A nanobody against a CdiI immunity protein

The starting design was a nanobody set against a largely helical face of a CdiI immunity protein domain-containing protein from Burkholderiaceae. All structures and binding outcomes described here were computed rather than measured. Residues are numbered sequentially along each chain, not by an antibody scheme.

Target sequence: MISQSHYPNLDSLIRGYFNEDFDLWGNTVAEVLCCFKEENDPVIHTLVATEIERFKRNHSANLDKSFEKIYGLYVDPEPWGHSTVSFLEELKRLLRE

Starting design: EVQLVESGGGVVQPGRSLRLSCAASGFTLSTFVMSWVRQAPGKGLEWIGDIIGKKFVSYNPSLKSLVTISRDDSTNTLYLQMNSLRAEDTAIYYCAKHDVTPEEYDELWGKGTLVTVSS

A model of the two together, with the target as the first chain:
């Protein structure tokens, strides 16, 4: 079955690193993302950041519900201390570092 | 001055191929995520694909078999190859440069080039 994703690199980050086994990578968003960054080419960081902005634009009217629909099986930002938008912005900030 | 200029549009018959160009000036294409996006009459924007660096290209899954994005670094030009064109591919085609930070979003678009697929 071929993936039908408009956000292939964001999918890889969230589904691969922010799932039920996230604690293999770390206990904070920054720690988990550090592992992603070490395992992926730096240009992937920029692609993810661009996809985050496209996600926000395409789903601006229902960002919270769209995020839950697409990624809710993998991650809920609230236990991490984030809203949906603050979680996405934190990911983008950390990818830029 | 930073500019993007799309070209190569025009009227084309169904089943034919067409290559669009996006000439960039004032920055180096390879260091930014560049996108192709289109807008059909009366429709919203439809993302076609992104490219950065030498080997990283992502495509809209619905279009992946029909399009190829490439770049010529010596001429600082981005390309969109479209094959087996159909009437639904009629649209204005834009290239876009993405400069994204956590606190600032800056996006530069070209003026677009019109492709009309007409039998």
């Amino acid at each position: 079955m071929i993936s039908q994703s408009h956000y292939p690199n964001l999918d890889s980050l969230i589904r691969g690193y922010f799932n039920e086994d996230f604690d293999l990578w770390g206990n904070t968003v920054a720690e988990v993302l550090c592992c992603f960054k070490e395992e992926n080419d730096p240009v992937i960081h920029t692609l993810v950041a661009t996809e985050i902005e496209r996600f926000k634009r395409n789903h601006s009217a229902n960002l919270d519900k769209s995020f839950e629909k697409i990624y809710g099986l993998y991650v809920d930002p609230e236990p991490w201390g984030h809203s949906t938008v603050s979680f996405l912005e934190e990911l983008k900030r950390l990818l830029r570092e | 001055e930073v500019q993007l200029v799309e070209s190569g549009g025009g009227v084309v018959q169904p089943g034919r191929s067409l290559r669009l160009s996006c000439a960039a000036s004032g920055f180096t294409l390879s260091t930014f995520v560049m996108s192709w996006v289109r807008q059909a009459p009366g429709k919203g924007l439809e993302w076609i694909g992104d490219i950065i660096g030498k080997k990283f290209v992502s495509y809209n899954p619905s279009l992946k078999s029909l399009v190829t994005i490439s770049r010529d670094d010596s001429t600082n030009t981005l390309y969109l190859q479209m094959n087996s064109l159909r009437a639904e591919d009629t649209a204005i085609y834009y290239c876009a440069k993405h400069d994204v930070t956590p606190e600032e979003y800056d996006e530069l678009w070209g003026k677009g080039t019109l492709v009309t697929v007409s039998s």

In the nanobody's CDR2 loop, Ile52 and Phe56 covered a hydrophobic patch formed by target Val43, Ile44 and Leu47, with Val33 of CDR1 alongside. Binder Asp50 and Glu107 formed salt bridges with target Arg54 and Arg57, respectively. CDR3 also lay against target Thr50, Glu53, Lys92 and Arg96, while the nanobody's framework residues Trp47, Asn60 and Pro61 met the target near its N terminus.

The first step changed binder tyrosine 59, a CDR2 residue that only grazed target Ser5, to isoleucine. The variant ranked lower than the starting design and was dropped. It could not be placed reliably on the target, and so faint an original contact does not explain the loss.

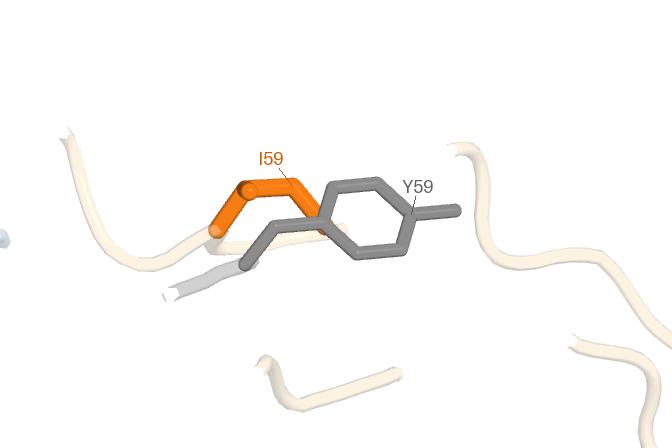
Tyrosine 59 to isoleucine, with the old side chain gray and the new one orange; target residues, blue in close-ups, are too distant to appear here. The close-ups each come from a single predicted structure, whose polar contacts are dashed; the description keeps to bonds found in a majority of the models.

Proline 102 in CDR3, which rested against target Arg96, was next changed to arginine. The predicted effect was positive, making this the best design so far. Arg102 hardly reached target Arg96, but binder Val100 gained a contact with target Thr50. Removing the rigid proline may have let the loop settle differently.

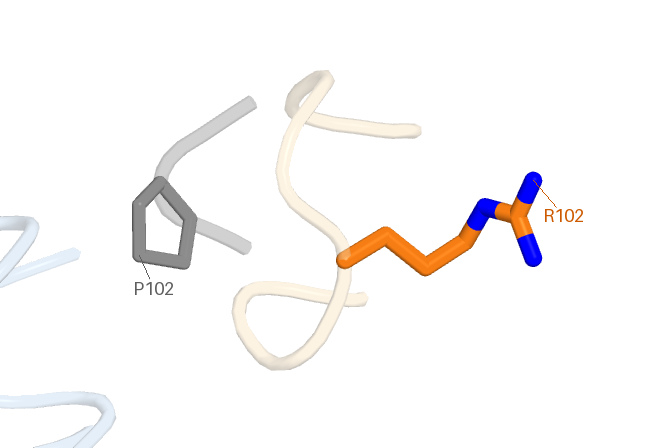
Proline 102 to arginine, with the old binder laid onto the new pose and no target residue near enough to draw.

On that background, binder glutamate 107, the partner of target Arg57, was changed to tyrosine. This design ranked far lower and was set aside. No dependable binding arrangement emerged, plausibly because a neutral ring could not replace the charge pairing.

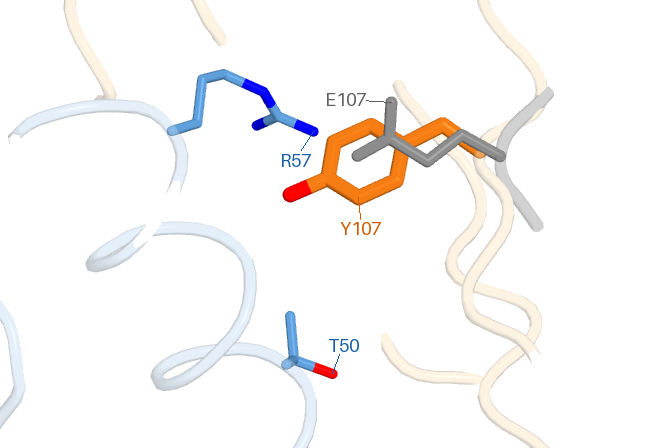
Glutamate 107 to tyrosine, laid onto the earlier pose beside target Thr50 and Arg57.

Another step changed binder histidine 98, which lay against target Thr50, to alanine. It underperformed in silico and was not kept. Alanine scarcely reached the threonine, and although binder Trp47 gained target Pro8, contacts were lost between binder Phe56 and target Leu47 and between binder Asn60 and Pro61 and target His6. The histidine's bulk probably helped to seat the wider interface.

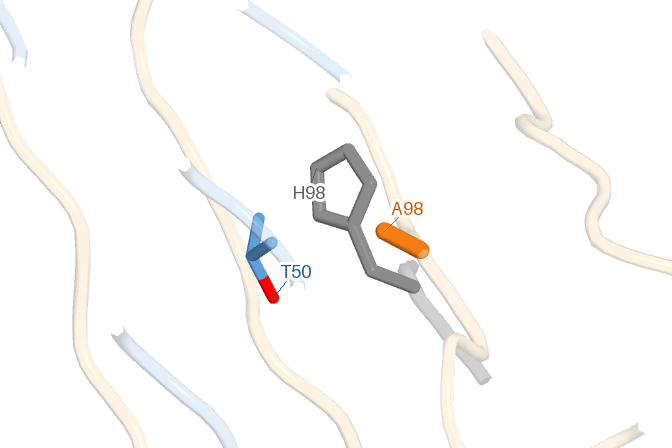
Histidine 98 to alanine, with target Thr50.

Binder isoleucine 52, then touching target Val43 and Leu47, was changed to threonine. The predicted effect was strongly negative, so isoleucine stayed. The variant's position on the target was uncertain; a shorter, polar side chain would be expected to cover this hydrophobic patch poorly.

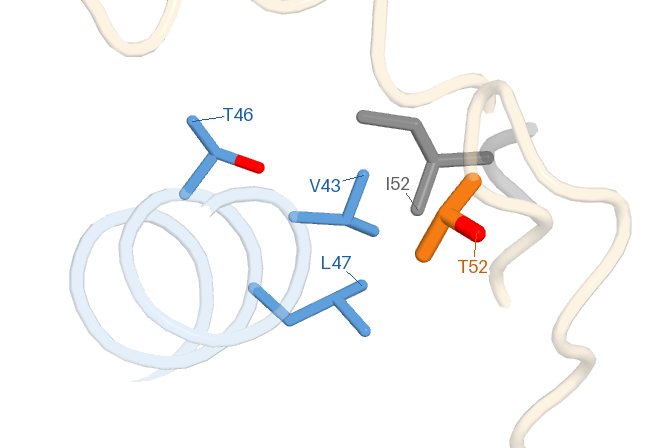
Isoleucine 52 to threonine, laid onto the earlier pose with target Val43, Thr46 and Leu47.

Binder aspartate 50, paired with target Arg54 but also close to the like charge of target Glu51, was changed to alanine. The result ranked far below the best design so far and had no well-defined placement. Any relief from repulsion was apparently outweighed by losing the salt bridge.

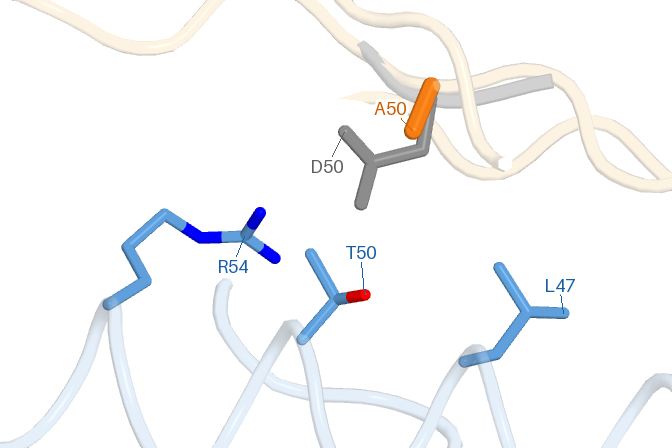
Aspartate 50 to alanine, laid onto the earlier pose with target Leu47, Thr50 and Arg54.

In CDR3, threonine 101, which brushed target Arg96, was changed to serine. This variant outperformed the best design so far in silico and took its place. Serine touched the arginine just as lightly, and binder Val100 lost its contact with target Thr50, so the contacts offer no clear reason for the gain.

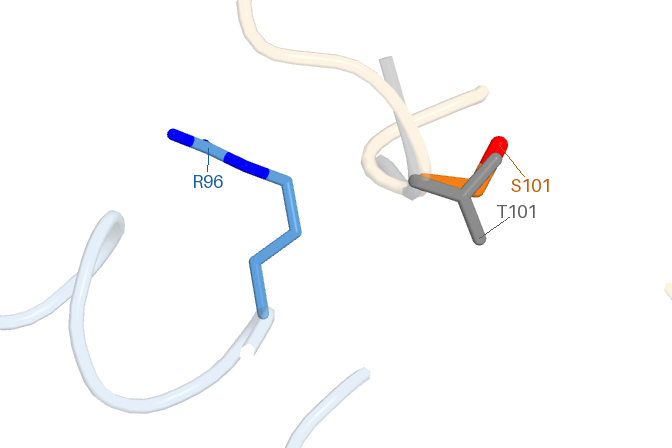
Threonine 101 to serine, with target Arg96.

The next step combined two CDR2 replacements, lysine 55 to glycine and phenylalanine 56 to tyrosine. The lysine had no lasting contact with the target, whereas the phenylalanine lay across target Asp41, Val43, Ile44 and Leu47. The pair ranked higher and was carried forward with Ser101 and Arg102.

Gly55 likewise made no lasting contact, and Tyr56 retained target Ile44 and Leu47. Binder Ser58 gained a hydrogen bond to target Asn9, and binder Trp47 and Asp50 gained contacts with target Pro8 and Leu47, respectively, while some contacts with target Gln4 and Thr46 disappeared. The loop may have reseated, but neither replacement can be credited alone.

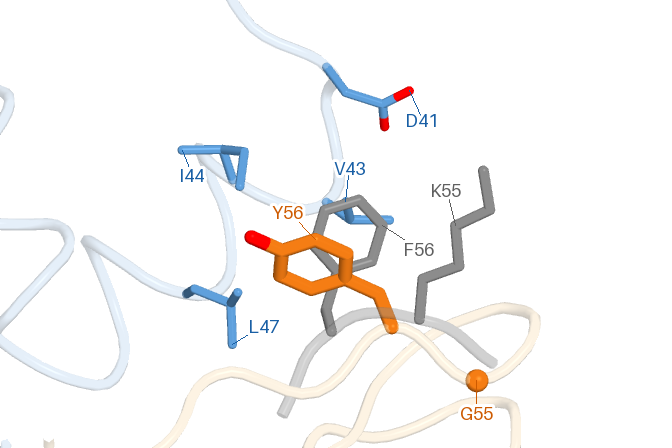
Lysine 55 to glycine and phenylalanine 56 to tyrosine, with target Asp41, Val43, Ile44 and Leu47.

Binder tyrosine 105, which leaned on target Glu53, was then changed to aspartate. The design underperformed by a wide margin in silico and was discarded. Asp105 formed a salt bridge with target Lys92, and binder Arg102 gained a backbone hydrogen bond to target Arg96. However, the new carboxylate sat against the negatively charged Glu53, and repulsion, loss of the ring, or both probably outweighed these additions.

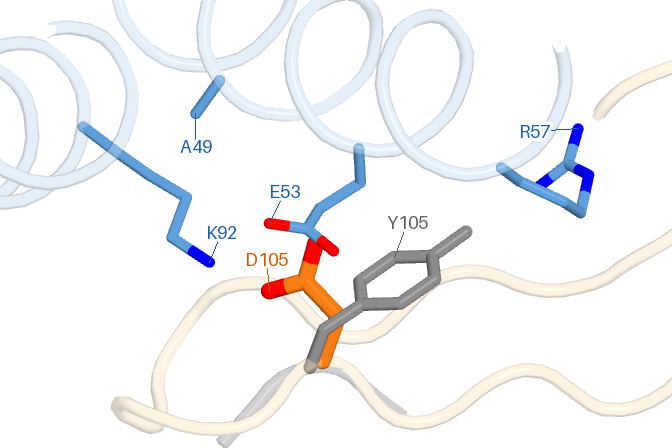
Tyrosine 105 to aspartate, with target Ala49, Glu53, Arg57 and Lys92.

Binder aspartate 50, now touching target Leu47 as well as pairing with target Arg54, was changed to valine. A large negative effect was predicted, and aspartate was retained. No convincing complex was found. Valine might suit a neighboring leucine, but like alanine it lacks the charge that this position seemed to need.

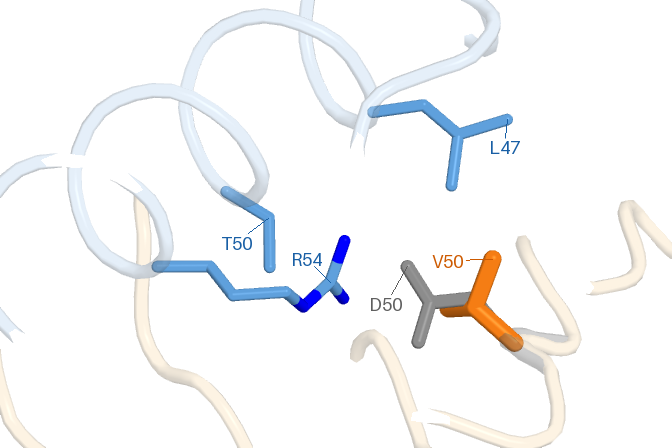
Aspartate 50 to valine, laid onto the earlier pose with target Leu47, Thr50 and Arg54.

Changing binder glutamate 107 to aspartate shortened the side chain paired with target Arg57. The variant ranked lower, and glutamate stayed. The salt bridge survived, but binder Val100 lost target Ala49, and binder Asp50 was no longer close to target Glu51. Keeping the charge probably made this milder than tyrosine, while the shorter reach may have shifted the interface.

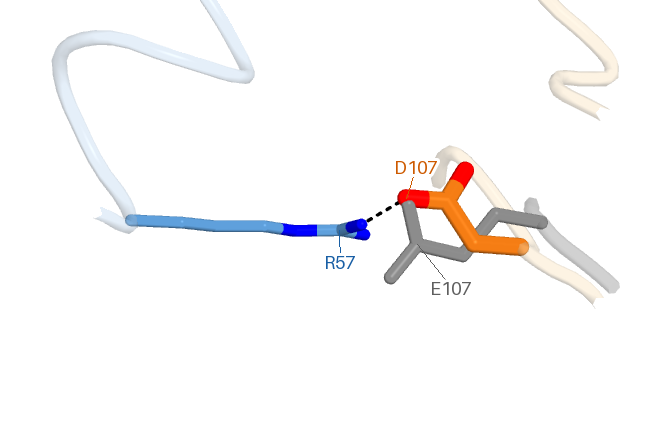
Glutamate 107 to aspartate, with target Arg57.

Binder valine 100, in contact with target Ala49, was changed to tyrosine. This ranked far lower than the best design so far. Tyr100 kept the contact and added a hydrogen bond to the alanine's backbone; binder Val33 regained target Thr46, but binder Tyr56 lost target Leu47. Accommodating the large ring may have disturbed the fit at the hydrophobic patch.

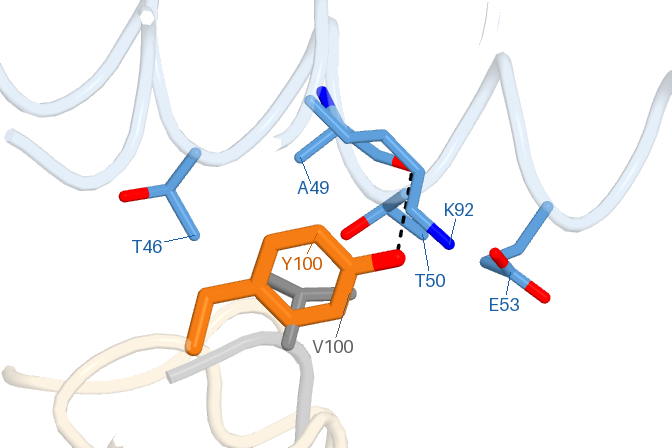
Valine 100 to tyrosine, with target Thr46, Ala49, Thr50, Glu53 and Lys92.

Binder tyrosine 105, still against target Glu53, was changed to asparagine. The predicted effect was strongly negative, and the replacement was dropped. Asparagine kept the contact and formed a hydrogen bond to the glutamate. Since a neutral residue also fared badly, loss of the aromatic surface is a likelier common cause than repulsion alone.

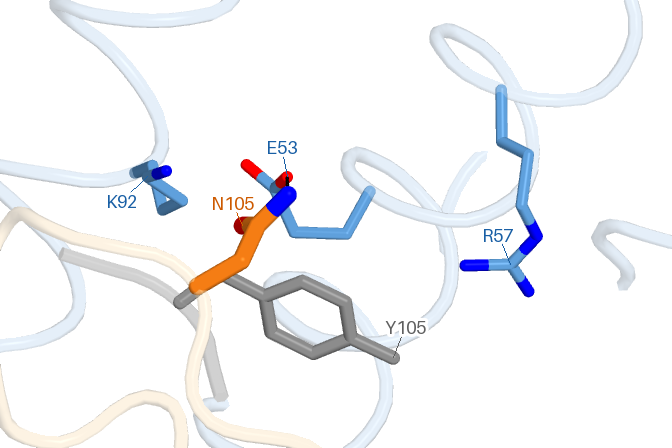
Tyrosine 105 to asparagine, with target Glu53, Arg57 and Lys92.

A further step changed binder serine 58 to threonine and tyrosine 105 to aspartate. The serine had been hydrogen-bonded to target Asn9, and the tyrosine had rested on target Glu53. Together the replacements underperformed heavily in silico, and neither was kept. Thr58 touched target Pro8 in place of the hydrogen bond, Asp105 stayed against Glu53 while pairing with target Arg57, and binder Asp50 lost target Leu47. Aspartate 105 had already been costly alone, so the threonine's share is unknown.

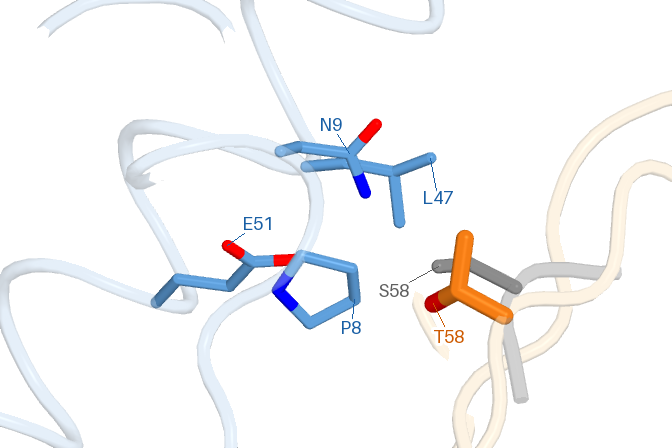
Serine 58 to threonine, with target Pro8, Asn9, Leu47 and Glu51.

Binder serine 101, in glancing contact with target Arg96, was changed to tyrosine. The design ranked lower, leaving serine in place. Tyr101 lay against target Thr46 and formed a hydrogen bond to it, which does not explain the decline. Serine's advantage over both threonine and tyrosine suggests that the loop preferred a small residue here.

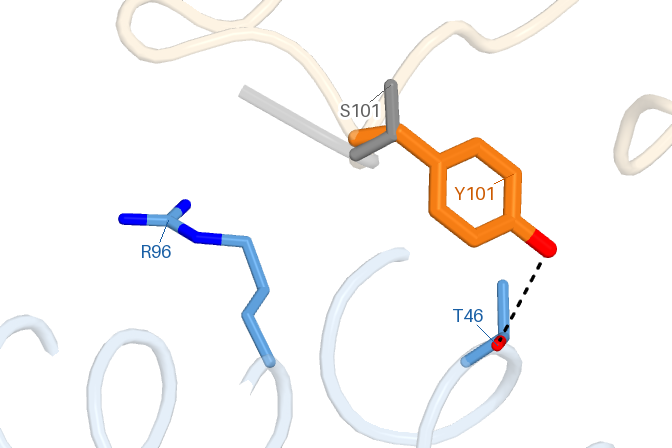
Serine 101 to tyrosine, with target Thr46 and Arg96.

Binder isoleucine 52, nestled against target Val43, Thr46 and Leu47, was changed to tyrosine. The variant ranked far lower and was rejected. Its placement could not be established with confidence. Taken with the threonine result, this suggests a site suited to a medium-sized aliphatic side chain.

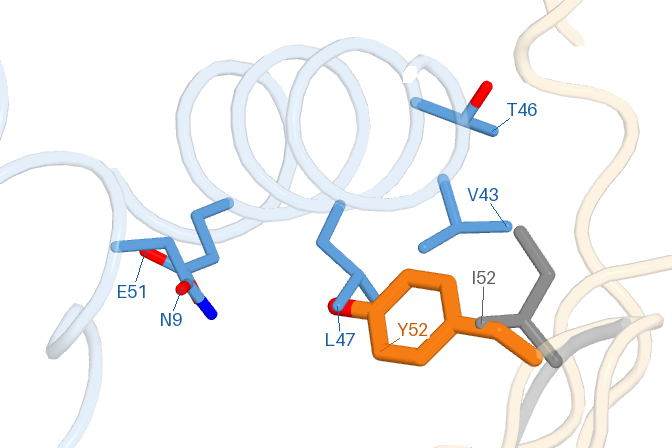
Isoleucine 52 to tyrosine, laid onto the earlier pose with target Asn9, Val43, Thr46, Leu47 and Glu51.

The best design overall carried lysine 55 to glycine, phenylalanine 56 to tyrosine, threonine 101 to serine and proline 102 to arginine. It ranked far higher than the start, and its interface was predicted with moderate confidence.

Final design: EVQLVESGGGVVQPGRSLRLSCAASGFTLSTFVMSWVRQAPGKGLEWIGDIIGKGYVSYNPSLKSLVTISRDDSTNTLYLQMNSLRAEDTAIYYCAKHDVSREEYDELWGKGTLVTVSS

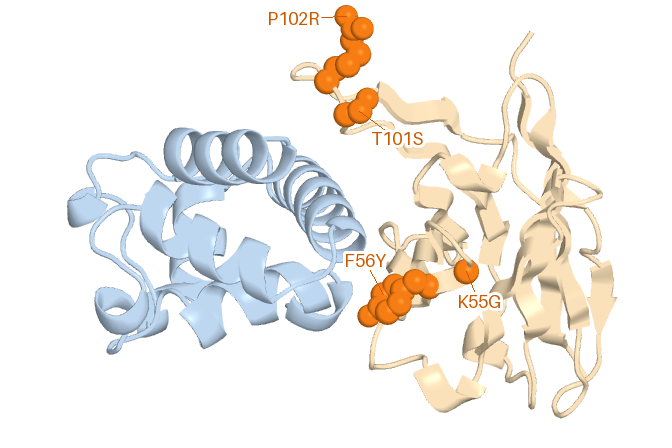
The whole final complex, with the target pale blue, the binder pale orange and the side chains that differ from the start as orange spheres.

Against this target, the predictions favored two acidic anchors on the binder: aspartate at 50 for target Arg54, and glutamate, with its longer reach, at 107 for target Arg57. They also favored binder Ile52 on the hydrophobic patch, His98 against target Thr50 and the ring of Tyr105 against target Glu53. Binder Gly55 and Tyr56 were preferred as a pair, accompanied by a hydrogen bond from Ser58 to target Asn9. In CDR3, compact residues suited positions 100 and 101, and arginine ranked above proline at 102.

The predictions disfavored neutralizing either anchor, making binder position 52 polar or bulky, trimming 98 or 105, and putting a large ring at 100 or 101. Several variants gained a hydrogen bond or salt bridge and still ranked lower, so preserving the existing fit appeared to matter more than adding polar contacts.